User: How can an antibody grip a site built largely of strands, where acidic and basic side chains lie among hydrophobic ones? The target is a lipocalin-like domain-containing protein from the Pseudomonas fluorescens group.

Target sequence: MKLTNPSQTLKPLVCELIGAWRLIEYSVVPLSSPTKHHPLGTRPEGLIIYEQHFMAVHIAGNPLATTAIARQPMAYSGHYTYDERNAVITHHIQLSTYEAWANTDQCRHISIEGNRLQLRSVNPITQDDQAVHATLVWEKQA

Starting antibody Fv: VH: QVQLVESGAEVKKPGSSVKVSCKASGGTFNKYSISWVRQAPGRGLEWMGRFIPGYDRANYAQNFPGRVTITADKSTSTVYMELRSLTSDDTAVYYCARAKLFNALDVWGQGTMVTVSS VL: AIRMTQSPSTLSASVGDRVTITCRASQTVGISLAWYQQKPGKAPKLLIYDAVVLESGVPSRFSGSGSGTEFTLTISSLQPDDFATYYCQQYFGNYPRTFGQGTRLEIK

Predicted starting complex, target first:
Amino acid sequence: MKLTNPSQTLKPLVCELIGAWRLIEYSVVPLSSPTKHHPLGTRPEGLIIYEQHFMAVHIAGNPLATTAIARQPMAYSGHYTYDERNAVITHHIQLSTYEAWANTDQCRHISIEGNRLQLRSVNPITQDDQAVHATLVWEKQA
Amino acid sequence: QVQLVESGAEVKKPGSSVKVSCKASGGTFNKYSISWVRQAPGRGLEWMGRFIPGYDRANYAQNFPGRVTITADKSTSTVYMELRSLTSDDTAVYYCARAKLFNALDVWGQGTMVTVSS
Amino acid sequence: AIRMTQSPSTLSASVGDRVTITCRASQTVGISLAWYQQKPGKAPKLLIYDAVVLESGVPSRFSGSGSGTEFTLTISSLQPDDFATYYCQQYFGNYPRTFGQGTRLEIK
Repeated sequence: MKLTNPSQTLKPLVCELIGAWRLIEYSVVPLSSPTKHHPLGTRPEGLIIYEQHFMAVHIAGNPLATTAIARQPMAYSGHYTYDERNAVITHHIQLSTYEAWANTDQCRHISIEGNRLQLRSVNPITQDDQAVHATLVWEKQA
Repeated sequence: QVQLVESGAEVKKPGSSVKVSCKASGGTFNKYSISWVRQAPGRGLEWMGRFIPGYDRANYAQNFPGRVTITADKSTSTVYMELRSLTSDDTAVYYCARAKLFNALDVWGQGTMVTVSS
Repeated sequence: AIRMTQSPSTLSASVGDRVTITCRASQTVGISLAWYQQKPGKAPKLLIYDAVVLESGVPSRFSGSGSGTEFTLTISSLQPDDFATYYCQQYFGNYPRTFGQGTRLEIK
């Protein structure tokens, strides 16, 4: 077993998480091909909000995207838990415009550096019958 | 495209300090972190720390406690690494390298040889 | 800090061979892993990032695989230009970045 980084252990990363974040990048990497894609283009639009107990997110769709999940807007909300040791945030989704995610747990690997937040899929997700890893980068609004 | 140009080679005595510069050109300075990585002769790569110019923040590896300071001058797009209390074990090539936040080191400087000897 | 361990430390191979180099992390790093190539007297060159994504300009004979704690760099058919030292590196979360100790690929 390896201990967590002392500086990460001494920083209350959950305090840095609280607030509103605007989406600045959405990318996917298929497991079948070493090609990175940007289904929402170069100027994705979205907002994720974390407060003490709840989170909510709204991501605008791109009607021209090649995957179904990226063509439609995505909005969901629920509780969350944050495991600093393993760098995992779990969204305990209660309401979702994407029906498949309602009442599910969606785990993400999380990194916070200054005003930037990265959320990556922990396990591959399915998009258009392909397994992919998704990466979303956010910038703090307030 | 983006280029990183480091200052020239240095010969230093034990107990002194060295400050190496890394000038970035050809890109948006505030979108990238700059890391410092050193390599002693015949040895592997050792990450020392990084600076994120857009946020004026530095992180450091734990194996240089209190000896490394990384700073930046945004007006000249230059990042500096200062290593203090030099010993012969600090003889190495010192690289600067950039990455987009959360990503790998995609552009490297040419390296700066620092030799510590009496 | 997250320890990265490469194997083997030295590998002898001939032009045309398929070679693999492995990298193990002391804890999960997700897909936040890169591979670098370094030739004597030169700066490292990024080959692969995010475990599997080929950097622009890198030949398709290089490939990466893995996630979590175990990763592999594969060269499908060795060329003379590929004899070098290879390093893996993690950039997971807010952890300090760490490199593997390196794998020297030598001509047999």

Advisor: It has to match both shape and charge. Every structure and outcome here is computed, and none is measured. Numbering runs sequentially along each chain. Binder residues carry VH or VL, and unprefixed residues belong to the target. Each round is compared with the template, the best design so far.

User: VL D50 forms a salt bridge with R120, and VL V52 grazes V29 and P34. Does VL D50H/V52A make a better or a worse binder?

Advisor: A far worse one, by prediction, so the template stays. No reliable pose emerges. Histidine gives up the negative charge facing R120 and alanine shortens a hydrophobic side chain, so either could contribute.

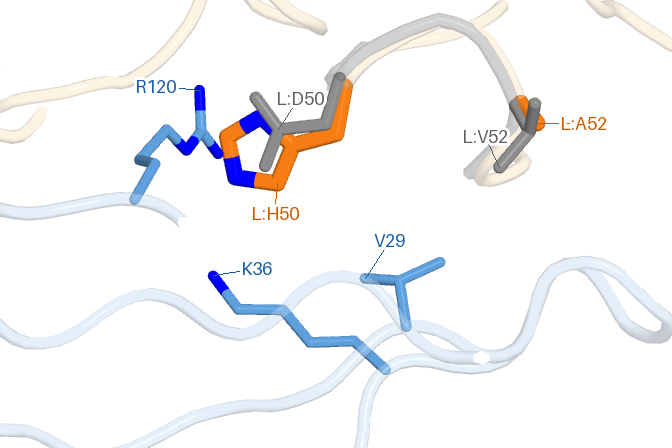
VL D50H/V52A laid onto the template's pose near V29, K36 and R120, with old side chains gray, new ones orange and target residues blue. Dashes in these pictures mark polar contacts in a single prediction; a bond that most other predictions lack is treated as absent in the text.

User: VH Y55 lies against N115 and R116, hydrogen bonding to the latter, while VL V52 only skims V29 and P34. Is the binder worse after VH Y55N/VL V52I?

Advisor: No, it is predicted to bind better, and this becomes the template. VH N55 rests on G114, VL I52 packs against V29 and P34, and VL F92 gains contact with N86. Isoleucine's extra carbon plausibly fills a hydrophobic gap, though the two changes cannot be credited separately.

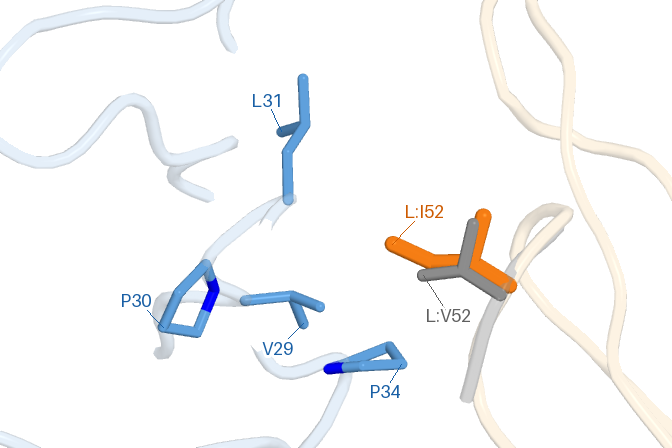
VL V52I beside V29, P30, L31 and P34.

User: VH I52 packs against E113, and VH N55 against G114. Is VH I52Y/N55R stronger or weaker than the template?

Advisor: Far weaker in the prediction, with no dependable pose. Tyrosine may crowd E113, which pairs with VH R50 and VL R97, and the new arginine may be repelled by R116.

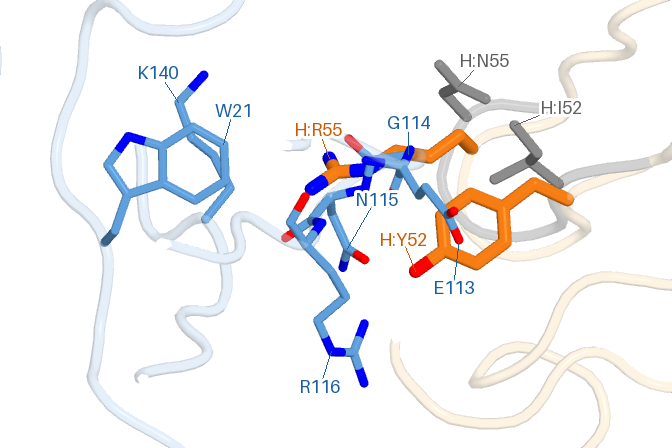
VH I52Y/N55R laid onto the template's pose near E113, G114, N115 and R116.

User: VH N55Y/VL D50F alters the G114 contact and the partner of R120. Is it beneficial, detrimental or neutral?

Advisor: Predicted to be severely detrimental. The model finds no convincing pose. Tyrosine at VH 55 is accommodated in the starting design, so suspicion falls mainly on phenylalanine, which cannot form the salt bridge.

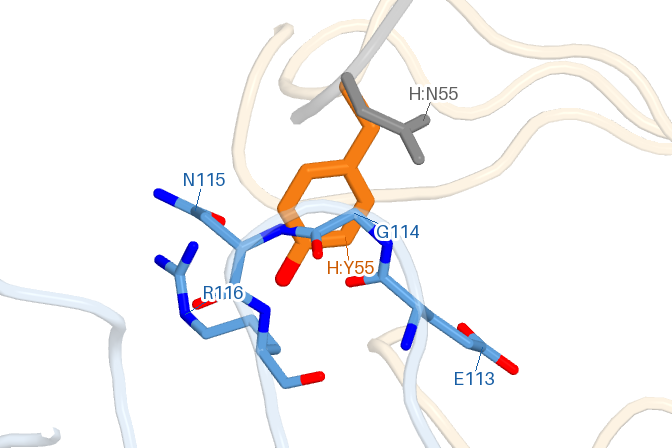
VH N55Y laid onto the template's pose near E113, G114, N115 and R116.

User: VL S32 hydrogen bonds to R120, and VL R97 pairs with E113. Would VL S32F/R97L compromise the hold?

Advisor: Yes, the computed hold is far poorer, and the pose is unresolved. Leucine removes a countercharge from E113, while phenylalanine may be too bulky beside R120.

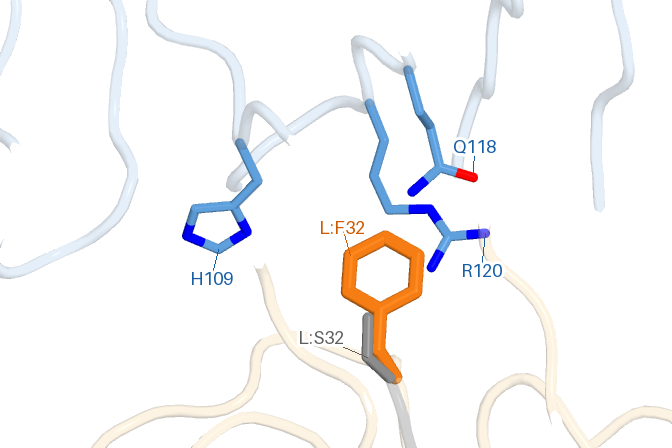
VL S32F laid onto the template's pose near H109, Q118 and R120.

User: VH F51 has no steady target contact, and VL G93 makes a backbone hydrogen bond to S111. Does VH F51M/VL G93N gain or lose affinity?

Advisor: Neither; predicted affinity is about the same, so the template is kept. The binder adopts a different pose, with VL N93 bonding to the backbone of I112 and VH M51 still making no lasting contact. One polar contact seems to substitute for another.

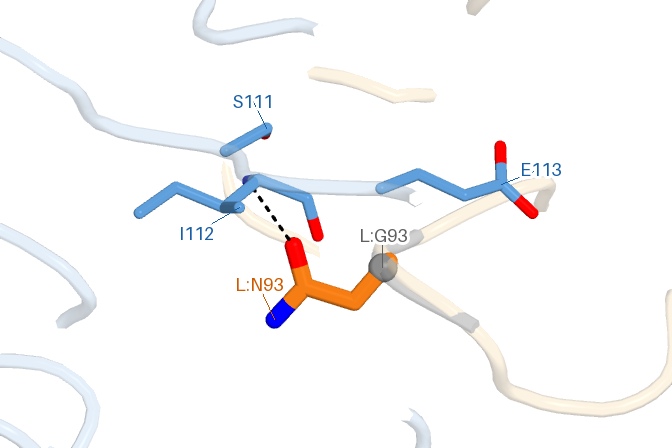
VL G93N near S111, I112 and E113, with the old binder laid onto the new pose.

User: VH N103 makes no consistent contact, and VL G93 still bonds to S111. Does VH N103S/VL G93P give a better or a worse binder?

Advisor: A better one, as modelled, and it is the new template. The pose shifts, and VL P93 nestles against A87, I110 and S111. VL N94 trades its bond to the I112 backbone for bonds to Y82 and the E84 backbone, while VL S32 loses its bond to R120. Proline may stiffen the loop while adding nonpolar surface. VH S103 has no steady contact but could help indirectly.

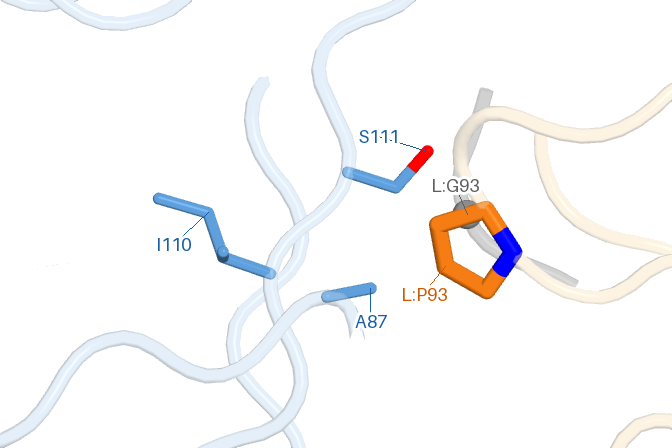
VL G93P against A87, I110 and S111.

User: VH F102 lies across S111, I112, E113, R116, L117 and Q118, with a backbone bond to E113. VL I52 covers V29 and P34. Is binding worse after VH F102Y/VL I52R?

Advisor: Yes, it is predicted to be much worse. VH Y102 bonds to the backbone of S111, E113, R116 and L117 but no longer packs on I112. VL R52 leaves V29 and P34, touching L31 and bonding to the backbone of P30, L31 and S33. Polar groups must shed water to enter an interface, and these bonds may not repay that cost.

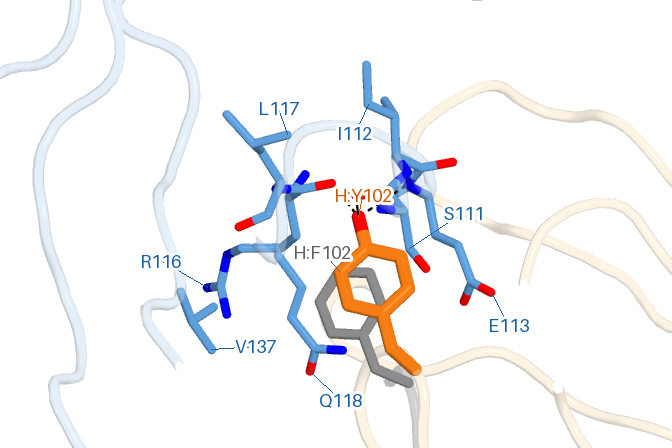
VH F102Y among S111, I112, E113, R116, L117, Q118 and V137.

User: Neither VH S33 nor VH K100 steadily touches the target. Is VH S33T/K100E stronger or weaker?

Advisor: Stronger, according to the prediction, and it takes over as the template. VH T33 just brushes E113, and VH E100 has no stable contact. The contacts do not explain the gain.

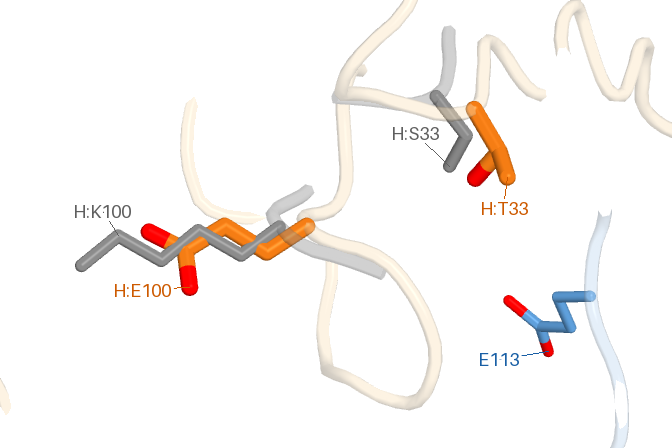
VH S33T/K100E shown with E113.

User: VH L101 leans on R116, and VL Y95 bonds to the backbone of R85. Which label fits VH L101I/VL Y95R: beneficial, detrimental or neutral?

Advisor: Detrimental, as computed. VL R95 keeps that bond, but VH I101 packs on E113 instead of R116. VH F102 loses its I112 contact and backbone bond to E113, and VL N94 loses Y82. Isoleucine's branching near the backbone may disturb the loop, or the added positive charge may sit poorly near R85.

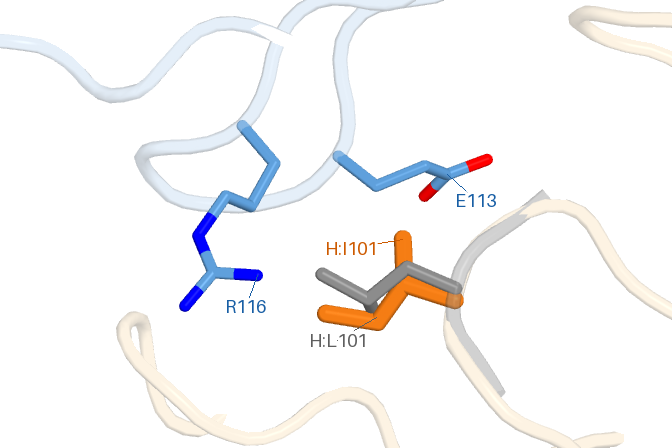
VH L101I near E113 and R116.

User: VH F102 spans the strands around E113, and VL L54 grazes P34. Would VH F102Y/VL L54N compromise the hold?

Advisor: Yes, the predicted hold is far weaker. VH Y102 keeps the ring's packing and again bonds to target backbone, while VL N54 loses touch with P34. Tyrosine is common to two large losses, suggesting that this spot dislikes a hydroxyl, although it is never tested alone.

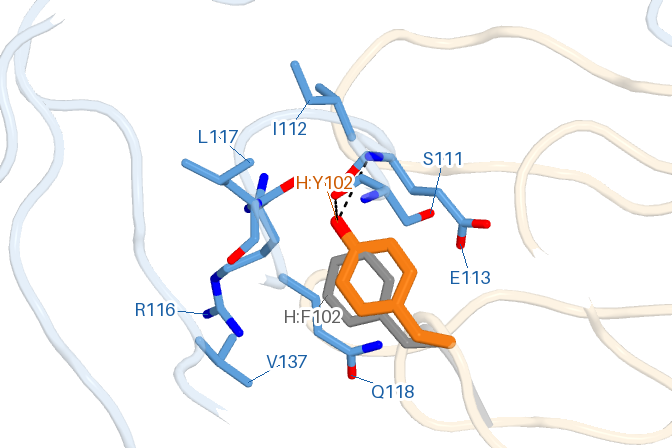
VH F102Y surrounded by S111, I112, E113, R116, L117, Q118 and V137.

User: VL I52 packs against V29 and P34. VL N94 touches L10 and bonds to Y82 and the E84 backbone. Does VL I52V/N94L gain or lose affinity?

Advisor: It loses predicted affinity. VL V52 reaches only P34. VL L94 cannot make the side-chain hydrogen bonds and settles on A87, which VL P93 no longer touches. Both changes give up contacts, so both may contribute.

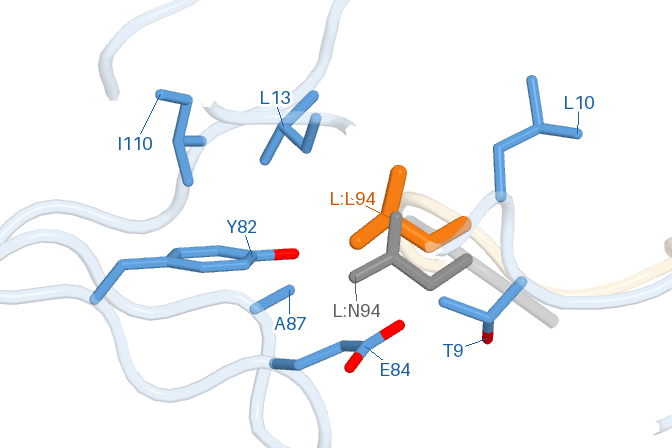
VL N94L near L10, Y82, E84 and A87.

User: VL G30 scarcely reaches H109, and VL D50 pairs with R120. Is VL G30R/D50T a better or a worse binder?

Advisor: A far worse one in the model. The pose shifts: VL R30 packs on and bonds to H109 but brings positive charge close to R120, and VL T50 has no steady contact. VL N94 picks up L13, yet VL I31 loses R120 and H133, and VL I52 loses V29. R120 appears to have exchanged an attractive neighbor for a repulsive one.

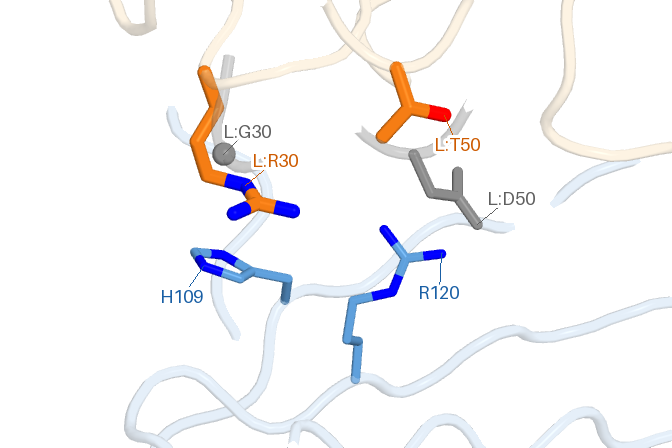
VL G30R/D50T near H109 and R120.

User: VL G30 again just skims H109, and VL V53 sits on V29. Is binding worse after VL G30Y/V53L?

Advisor: No, it is expected to bind about the same, and the template stands. In a shifted pose, VL Y30 spreads over H109, R120, S121, V122, N123 and H133, bonding to S121 and H133. VL L53 touches V29 and T35. There is room for a ring, but the added contacts bring no evident gain.

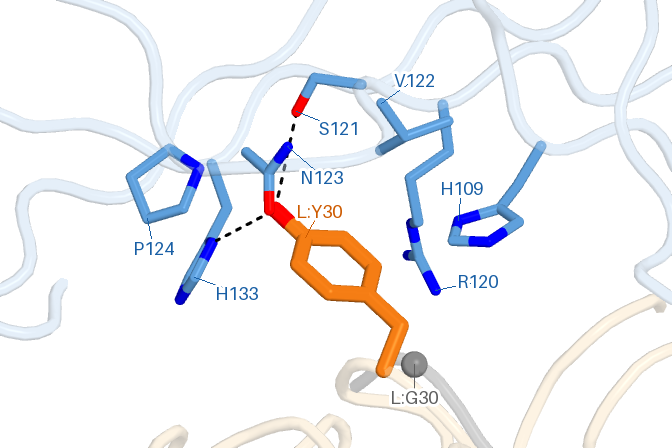
VL G30Y beside H109, R120, S121, V122, N123 and H133.

User: VH N55 rests on G114, and VL N94 engages L10, Y82 and E84. Is VH N55T/VL N94Y stronger or weaker?

Advisor: Neither; predicted binding is comparable, so it is not carried forward. The pose shifts, VH T55 only grazes G114, and VL Y94 packs on N86 and bonds to its backbone. VH L101 gains E113, VL Q27 bonds to N86, and VL I31 reaches V29. Meanwhile VH F102 loses I112 and its E113 backbone bond, and VL F92 loses N86. Gains and losses seem to cancel.

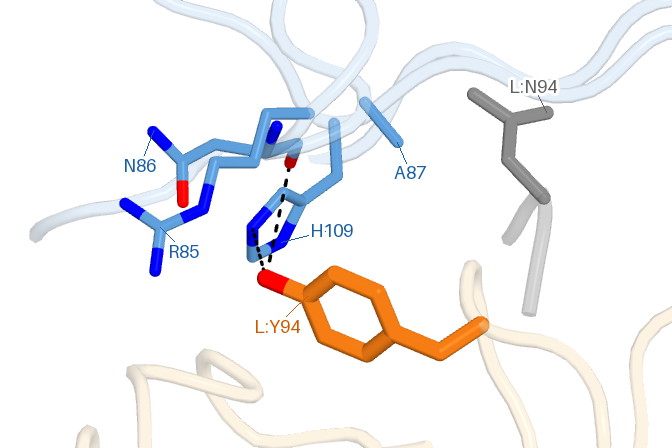
VL N94Y near R85, N86, A87 and H109, with the old binder laid onto the new pose.

User: Which design is best overall?

Advisor: The one carrying VH S33T/Y55N/K100E/N103S and VL V52I/G93P. It is predicted to bind far better than the starting design, with a confidently modelled interface.

Its sequence: VH: QVQLVESGAEVKKPGSSVKVSCKASGGTFNKYTISWVRQAPGRGLEWMGRFIPGNDRANYAQNFPGRVTITADKSTSTVYMELRSLTSDDTAVYYCARAELFSALDVWGQGTMVTVSS VL: AIRMTQSPSTLSASVGDRVTITCRASQTVGISLAWYQQKPGKAPKLLIYDAIVLESGVPSRFSGSGSGTEFTLTISSLQPDDFATYYCQQYFPNYPRTFGQGTRLEIK

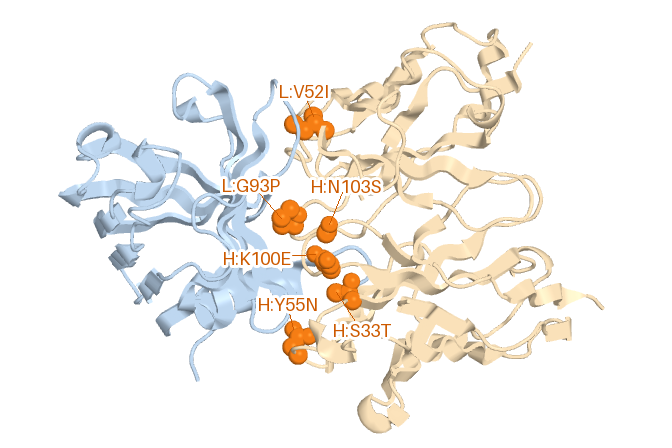
The final complex, with the target pale blue, the binder pale orange and side chains that differ from the start as orange spheres.

User: What does this target want from a binder?

Advisor: The predictions favor complementary charges at two anchors: aspartate at VL 50 for R120, and arginines at VH 50 and VL 97 for E113. They favor nonpolar packing around those anchors, with VH F102 across the strands, VH L101 on R116, VL I31 on R120 and H133, and VL I52 and VL V53 on the V29 patch. In the VL 92–95 loop, the best design places phenylalanine against H109, proline against A87, I110 and S111, a hydrogen-bonding residue at VL 94, and tyrosine bonded to the R85 backbone. Asparagine at VH 55 suffices beside G114.

The predictions disfavor removing the acid at VL 50, adding positive charge near R120, and putting tyrosine at VH 102 or arginine at VL 52. Since changes always come in pairs, these single-position preferences remain inferences. Extra contacts or hydrogen bonds do not by themselves improve predicted binding.